# Interface edits in an antibody Fv directed at a globin

The target was a globin, possibly a single domain of a larger protein, and the binder was an antibody Fv. All structures were modeled, and all binding outcomes were predicted from them rather than measured.

Target sequence: MQETLYERLGGIFAIAAIVNHFSDALITNPVVGQHSANKALADWHNNSLANLPGLKWMRTLWVASITGGPYTYVGTKPDASPLGLQNAHARFKITSEEFDAVADELLKTLKIGKVGDKEIQEVMGAFAAHKNEVIAGSKI

Starting Fv: VH: QVQLQESGAGLVKPSETLSLTCGVAGGSIRYYSSSWIRQPPGKGLEWIGEISIIGGINYNPSLKSRVTISVDTSKSQFSLKLSSVTAADTAVYYCARDGPQYRNGGSLLYWGQGTLVTVSS VL: DIQMTQSPSILSASVGDRVTITCRASQSISKMLAWYQQKPGKAPTLVIYDSTNLQSGVPSRFSGTESGTEFTLTISSLQPDDFATYYCQQFYSTHDTFGQGTKLEIK

The predicted pose of the binder on its target:
Amino acid sequence: MQETLYERLGGIFAIAAIVNHFSDALITNPVVGQHSANKALADWHNNSLANLPGLKWMRTLWVASITGGPYTYVGTKPDASPLGLQNAHARFKITSEEFDAVADELLKTLKIGKVGDKEIQEVMGAFAAHKNEVIAGSKI
Amino acid sequence: QVQLQESGAGLVKPSETLSLTCGVAGGSIRYYSSSWIRQPPGKGLEWIGEISIIGGINYNPSLKSRVTISVDTSKSQFSLKLSSVTAADTAVYYCARDGPQYRNGGSLLYWGQGTLVTVSS
Amino acid sequence: DIQMTQSPSILSASVGDRVTITCRASQSISKMLAWYQQKPGKAPTLVIYDSTNLQSGVPSRFSGTESGTEFTLTISSLQPDDFATYYCQQFYSTHDTFGQGTKLEIK
């Protein structure tokens, strides 16, 4: 039987390591981090880092769920999608460019982790599939 | 202050196994990339392999059939074994670790002093 | 395999010169390149990370640039301490590769 993407990534411990490094790199990312031109993102990364451990856990569950792992992520503010990504990001007014900067950081983290190219393509595809939910608050 | 130190025999006979250990002090090896690099006398640097930030082990394809890298996180050590050595494996062997992801992850920030291993009868 | 081709192999220069060392990747590696300085009998030390960022404690006369698959290390005004061998390294692929090195010698 073919392994799930979750299994090919190395299960929950490998996914947690990826999310940890990714989340830390976002803090200093010039587009979305502490010096972002988006004031809500900059404020969060300067003043709300006490919440980062919980966010890392939520991101880990999200990745484990969408990669076929034995976990279910249910957003705390459900909307048209059970993940609730639109509601979770609405106040930030995330632009397409900000989303893409986060995607680039995820790609770098997967590369540094030496994740295989096939698995990277699958993770990045799954990430990109949620772009419209995440940027919905910035659209008129 | 992270410090790395290579240890192991400096003289190895042809056809035997080269075995080195890198001790990591003043920091963690967990969630960092830990690497072995070698440098034959008067020549350039050659990457041997690594233990990645997610615990995967990757080897230089030219050495893959003869190399084993392992880690003991309880001792903060990682090790190199290179089997079936020849004179061509004479080199200074370095261990190295990358920096934190939020800054210089992927770049080998900390290096041991290096240890010469000579392969000779 | 990603090949890193470094040029020149040997560079002779005088104190005060501006010098540039080039590294070309055989394919795109994004910004995932580091530069190291190595003095005889010593381990390499990190100079530039992520192709353009100066490592803490490295003099500001060092800089890195990138354009496509071409990466450069520049020393704007060479000092006696800068005579060493320099290596580039990619960490984009599943196994890292180093350039063959550039020896920077006093003229």

The target site comprised helical residues from Arg8 to Thr28 and from Glu105 to Gly113, together with loop residues Gly10 and Lys114 to Gly116. Numbering is sequential along each chain and follows no antibody scheme. Each design was made from, and compared with, the best one so far, termed the reference.

## CDR-H2 and the surrounding loops

Heavy-chain I53F made predicted binding much stronger. The isoleucine in CDR-H2 had rested against target His21, Ile112 and Gly113; phenylalanine kept these contacts and also reached Ala17 and Ile18. Its larger ring probably filled the mostly nonpolar surface between the helices more completely. This design became the reference.

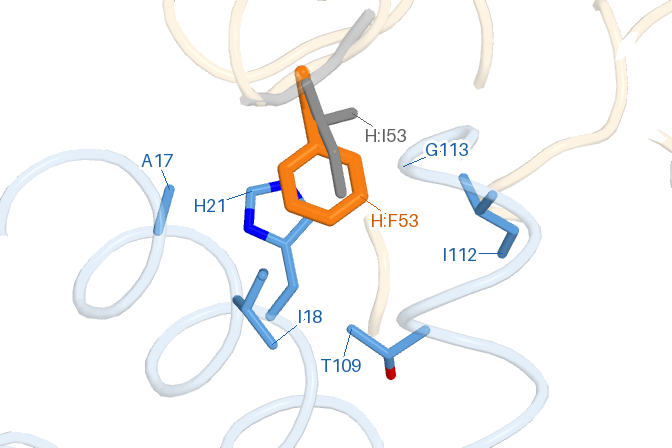
Heavy-chain I53F, with the old side chain in gray, the new one in orange and target residues, including Ala17, Ile18, His21 and Ile112, in blue. Dashes in these pictures mark polar contacts in a single prediction; the text follows the consensus of the predictions, so the two can differ.

According to the structural model, heavy-chain S33Y/S52I greatly decreased binding. Heavy-chain Ser33 had only grazed target Ile112, whereas heavy-chain Ser52 had lain against target Gly113 and Lys114, hydrogen bonding to the Gly113 backbone. The variant could not be placed reliably. Crowding and loss of the hydroxyl at position 52 were plausible causes, but neither edit could be singled out.

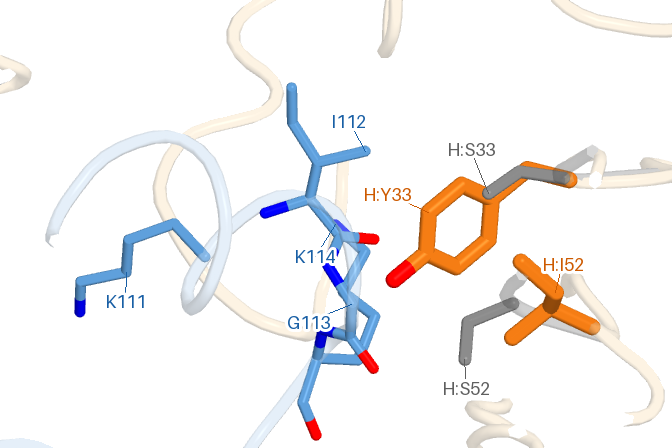
Heavy-chain S33Y/S52I, laid onto the reference pose beside target Lys111 to Lys114.

With heavy-chain Q101N in place, the binder was predicted to match the reference. In CDR-H3, glutamine had touched target His21 and Ala25 and hydrogen bonded to Thr109. The shorter asparagine stayed against His21 and bonded to its backbone instead, apparently an even exchange. Glutamine was retained.

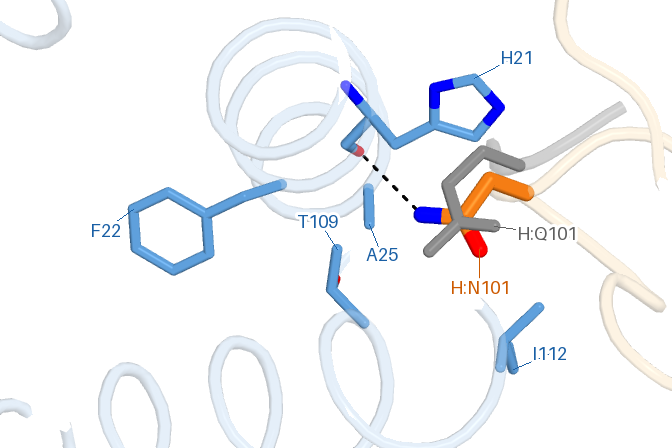
Heavy-chain Q101N with target His21, Ala25 and Thr109.

Per the model, light-chain S30W probably left recognition of the target intact. The CDR-L1 serine had no stable contact, while tryptophan reached target Asp104 and Lys108. Covering these charged residues with an aromatic ring seemed to offer little, and the edit was not kept.

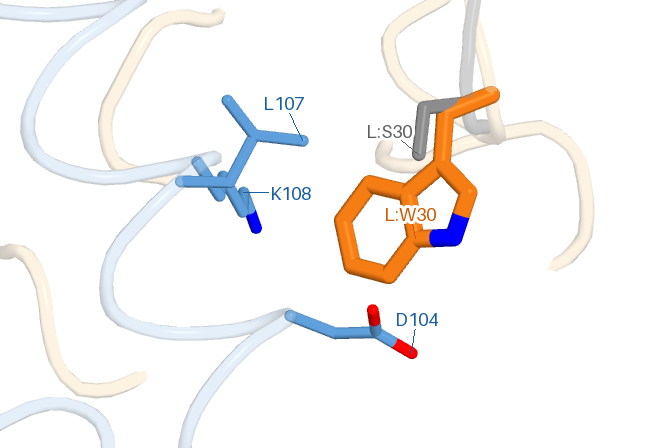
Light-chain S30W with target Asp104, Leu107 and Lys108.

Heavy-chain F53H/light-chain F91E was expected to weaken the complex severely. Both phenylalanines had contacted target Ile112, and no dependable pose emerged without them. A polar ring and a carboxylate probably suited this hydrophobic patch poorly, although their separate effects were unresolved. The reference stood.

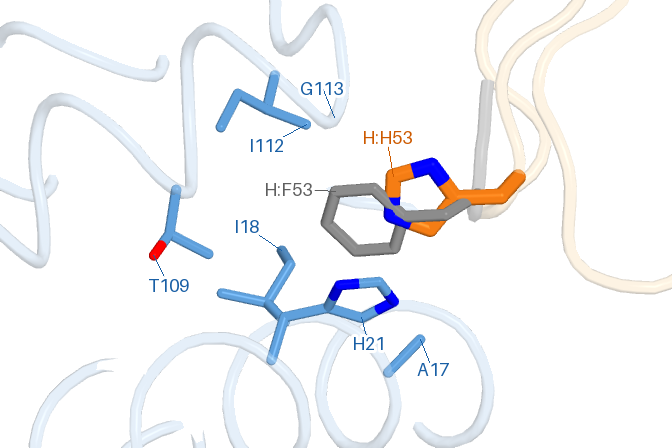
Heavy-chain F53H with target Ala17, Ile18, His21 and Ile112.

## CDR-H3 and CDR-H2 along the helices

In the heavy-chain G56R/G105R variant, the modeled interaction was strengthened. Heavy-chain Gly56 had made no lasting contact, whereas its replacement hydrogen bonded to the backbone of target Arg8 and leaned on Lys114. Heavy-chain Gly105 had merely brushed target Lys108 and Ile112. Arginine there lay against both and against Thr109, formed a salt bridge with target Glu105, and hydrogen bonded to Thr109 and the Glu105 backbone, though its charge sat close to that of Lys108.

Nearby, light-chain Met32 gained contact with target Ile112, and heavy-chain Gln101 lost its contacts with target Ala25 and Thr109. The long side chains may have spanned gaps left by glycine, but neither could be credited alone. Both were carried into the new reference.

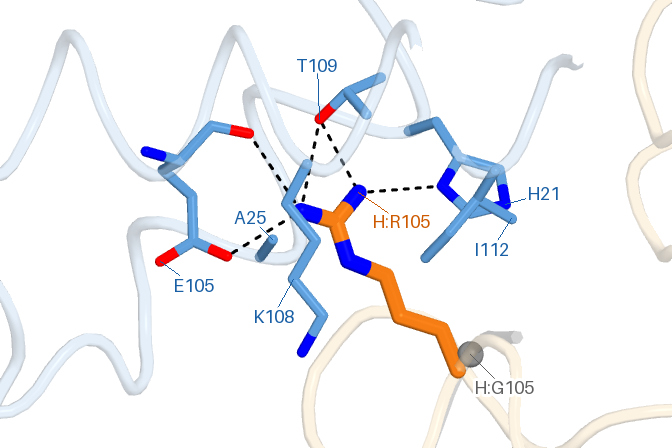
Heavy-chain G105R with target Glu105, Lys108, Thr109 and Ile112.

Heavy-chain Y102W made no appreciable difference to predicted binding and was set aside. Both residues hydrogen bonded to target Thr28 through their own backbone, so a larger ring presumably had nothing to add.

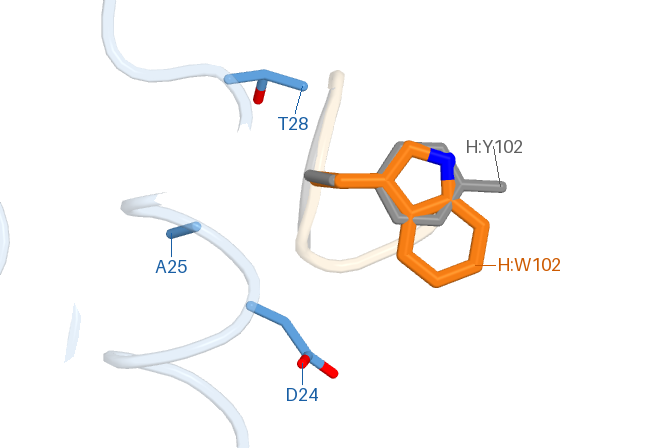
Heavy-chain Y102W with target Asp24, Ala25 and Thr28.

In the structural model, heavy-chain S52G decreased binding. Glycine gave up the serine's hydrogen bond to the target Gly113 backbone and its fit against Gly113 and Lys114. Heavy-chain Arg56 also lost contact with target Lys114. A small hydroxyl-bearing side chain appeared well suited to the backbone at this helix end, and serine was kept.

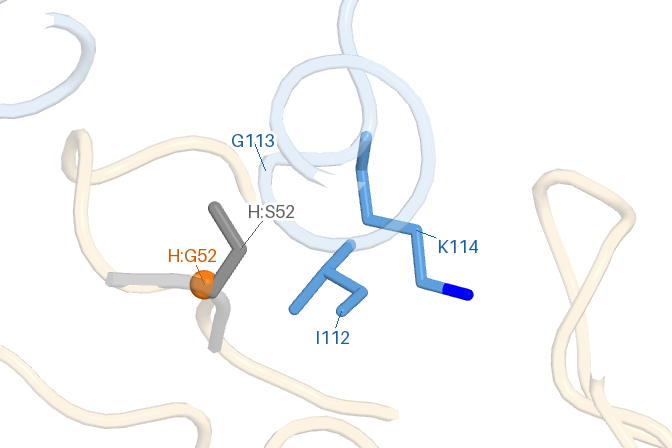
Heavy-chain S52G with target Ile112, Gly113 and Lys114.

With heavy-chain R105S in place, computed binding matched that of the reference. A hydrogen bond to target His21 replaced the arginine's whole network, including the salt bridge to target Glu105. That network thus seemed dispensable, and the earlier gain may have come from heavy-chain Arg56 or simply from replacing a flexible glycine. The reference was unchanged.

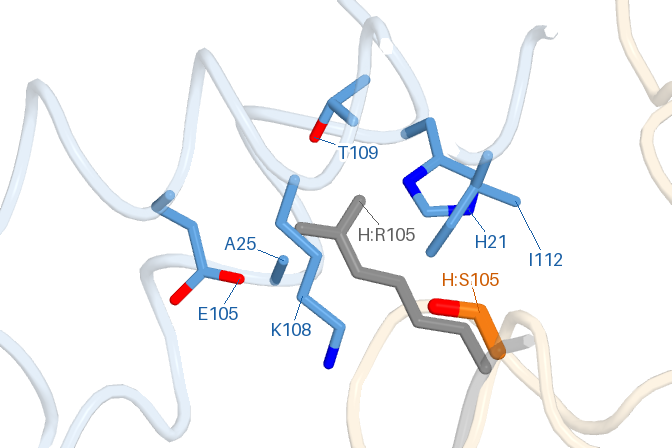
Heavy-chain R105S with target His21, Glu105 and Thr109.

Heavy-chain Y102T probably preserved recognition, per the model. Threonine kept the backbone bond to target Thr28 and added contact with Asp24, while heavy-chain Arg56 no longer touched target Lys114. An aromatic ring appeared unnecessary here, but the edit brought no advantage and was dropped.

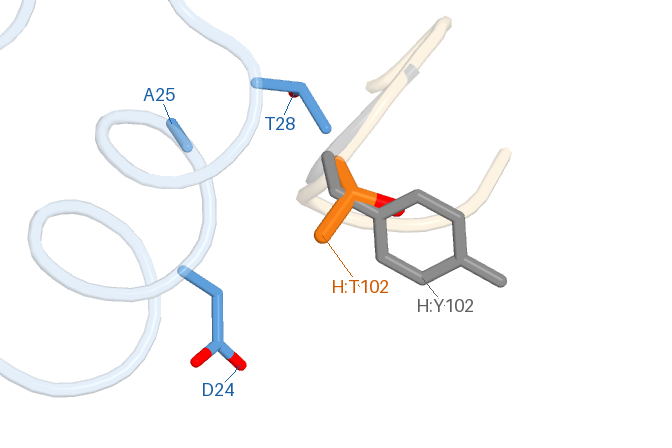
Heavy-chain Y102T with target Asp24, Ala25 and Thr28.

## CDR-H1 and neighboring heavy-chain positions

Heavy-chain Y31G was expected to leave the complex about as stable as before. The tyrosine's contact with target Ala17 gave way to a hydrogen bond from the glycine backbone to target His21, which may have compensated for losing the ring. Tyrosine remained in the reference.

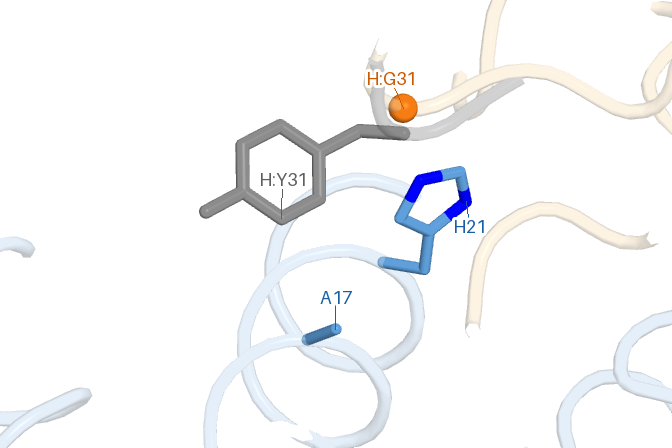
Heavy-chain Y31G with target Ala17 and His21.

In the heavy-chain R103T variant, the predicted interaction was preserved. Neither residue at this CDR-H3 position engaged the target consistently, which probably explained why the charge could be removed. The edit was not adopted.

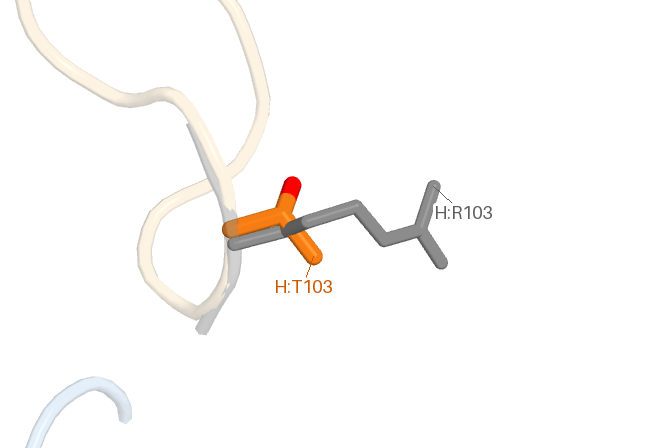
Heavy-chain R103T, with no target residue near enough to be drawn.

Heavy-chain E50D/R105Y made computed binding essentially no different. Aspartate kept the glutamate's salt bridge to target Lys114, though not its packing. Tyrosine lost the arginine's salt bridge but lay across target His21, Ala25, Lys108 and Ile112, hydrogen bonding to Glu105, Thr109 and, through its own backbone, Lys108. The backbone of light-chain Thr94 also gained a bond to target Lys114. These rearrangements yielded no net benefit, and neither edit was kept.

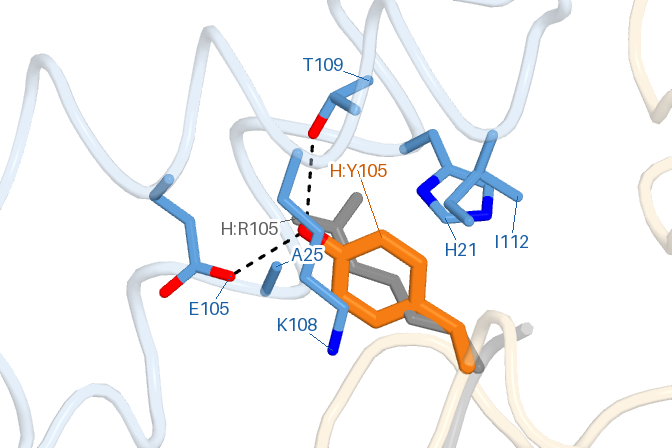
Heavy-chain R105Y with target His21, Ala25, Glu105 and Lys108.

According to the model, heavy-chain S33T left binding unaffected. Like serine, threonine only skimmed target Ile112, suggesting that an extra methyl group fitted without making useful contact. Serine was retained.

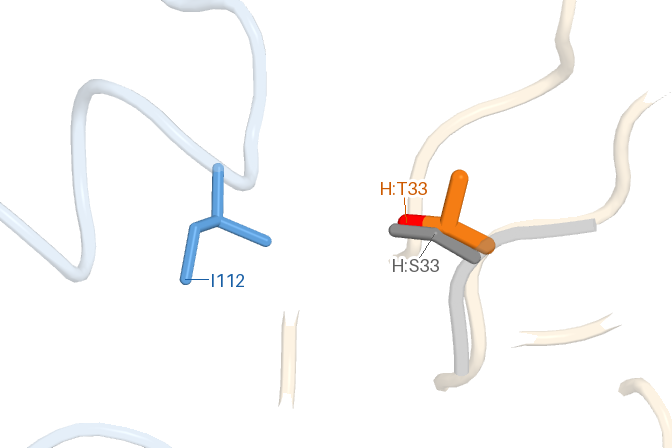
Heavy-chain S33T with target Ile112.

With heavy-chain Y102R in place, the binder was predicted to equal the reference, which was kept. Arginine added contact with target Ile27 and Thr28 and maintained the backbone bond to Thr28. Heavy-chain Gln101 gained a hydrogen bond to target His21, and heavy-chain Arg56 parted from target Lys114. Tolerance of such different side chains suggested that this position acted mainly through its backbone.

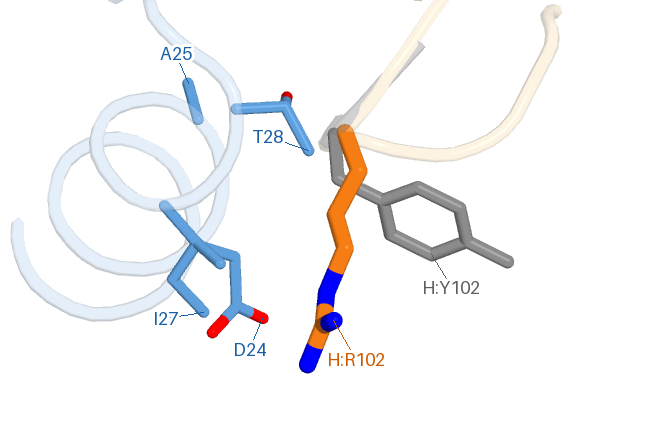
Heavy-chain Y102R with target Asp24, Ile27 and Thr28.

## The light chain and the target lysines

Per the model, heavy-chain R105H/light-chain S93W probably impaired recognition. Of the arginine's contacts, histidine retained only that with target Ile112, while the CDR-L3 tryptophan kept the serine's backbone bond to target Lys114. Because other replacements of heavy-chain Arg105 had been tolerated, the lost contacts did not readily explain the decline. The bulk of tryptophan may have contributed, but neither edit was tested alone, and both were discarded.

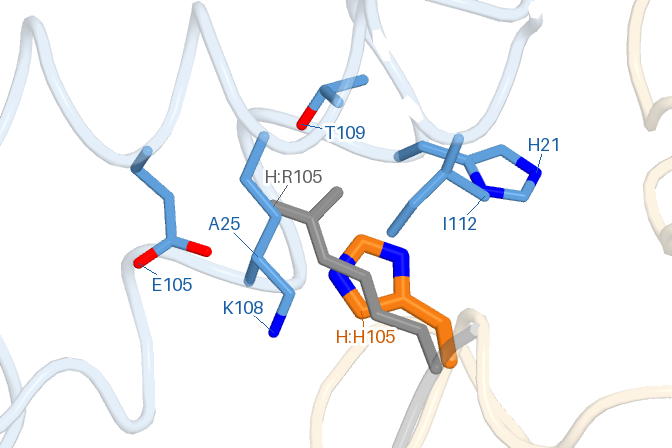
Heavy-chain R105H with target Glu105, Lys108, Thr109 and Ile112.

Light-chain D50S was expected to weaken the complex. The CDR-L2 aspartate had formed a salt bridge with target Lys108, whereas serine made no stable contact. Hydrogen bonds from the heavy-chain Tyr102 backbone to target Thr28 and from heavy-chain Arg105 to the target Glu105 backbone also disappeared. The acid probably balanced the lysine's charge and may have helped seat CDR-H3. Aspartate was retained.

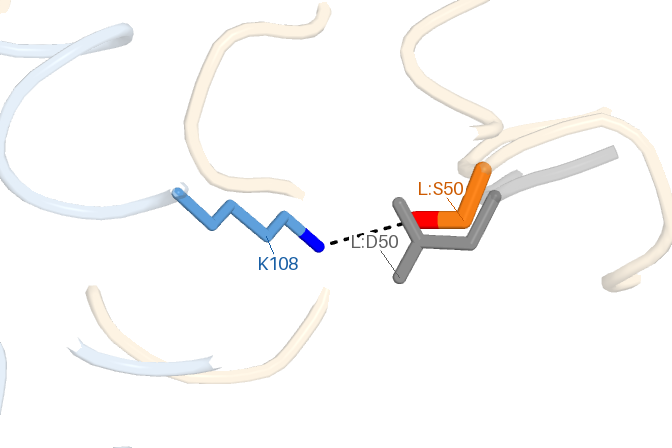
Light-chain D50S with target Lys108.

## The interface as a whole

The best design carried heavy-chain I53F/G56R/G105R. It was predicted to bind far better than the starting Fv, and its interface was modeled with confidence.

Final Fv: VH: QVQLQESGAGLVKPSETLSLTCGVAGGSIRYYSSSWIRQPPGKGLEWIGEISFIGRINYNPSLKSRVTISVDTSKSQFSLKLSSVTAADTAVYYCARDGPQYRNRGSLLYWGQGTLVTVSS VL: DIQMTQSPSILSASVGDRVTITCRASQSISKMLAWYQQKPGKAPTLVIYDSTNLQSGVPSRFSGTESGTEFTLTISSLQPDDFATYYCQQFYSTHDTFGQGTKLEIK

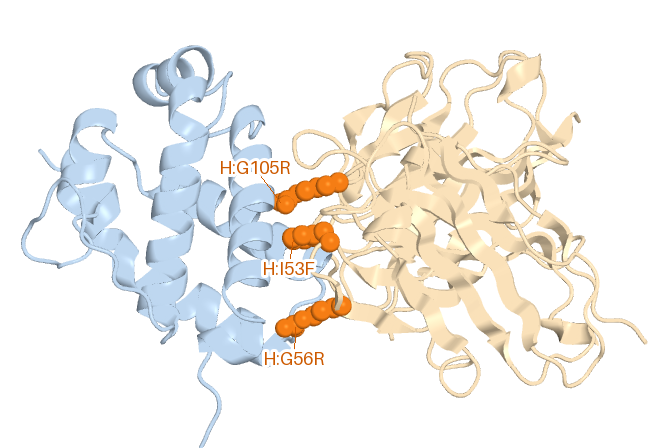
The final complex, with the target in pale blue, the binder in pale orange and the heavy-chain I53F/G56R/G105R side chains as orange spheres.

The predictions favored a hydrophobic center bordered by polar and charged partners. Phenylalanine was preferred at heavy-chain position 53, spanning target Ala17, Ile18, His21, Ile112 and Gly113, with light-chain Phe91 also covering Ile112. Heavy-chain position 52 favored a small hydrogen-bonding serine against target Gly113, and light-chain position 50 favored an acid opposite target Lys108. Heavy-chain Glu50 and light-chain Asp96 paired with target Lys114, although removal of those charges was not tested. Arginines at heavy-chain positions 56 and 105 were jointly preferred to glycines, but position 105 also accepted serine.

The predictions disfavored removing heavy-chain Ser52 or light-chain Asp50. They also disfavored the paired changes that put polar residues in place of both central phenylalanines, bulky residues at heavy-chain positions 33 and 52, or heavy-chain His105 alongside light-chain Trp93. Substitutions at heavy-chain positions 31 and 101 to 103 and at light-chain position 30 changed predicted binding little, even when they added contacts.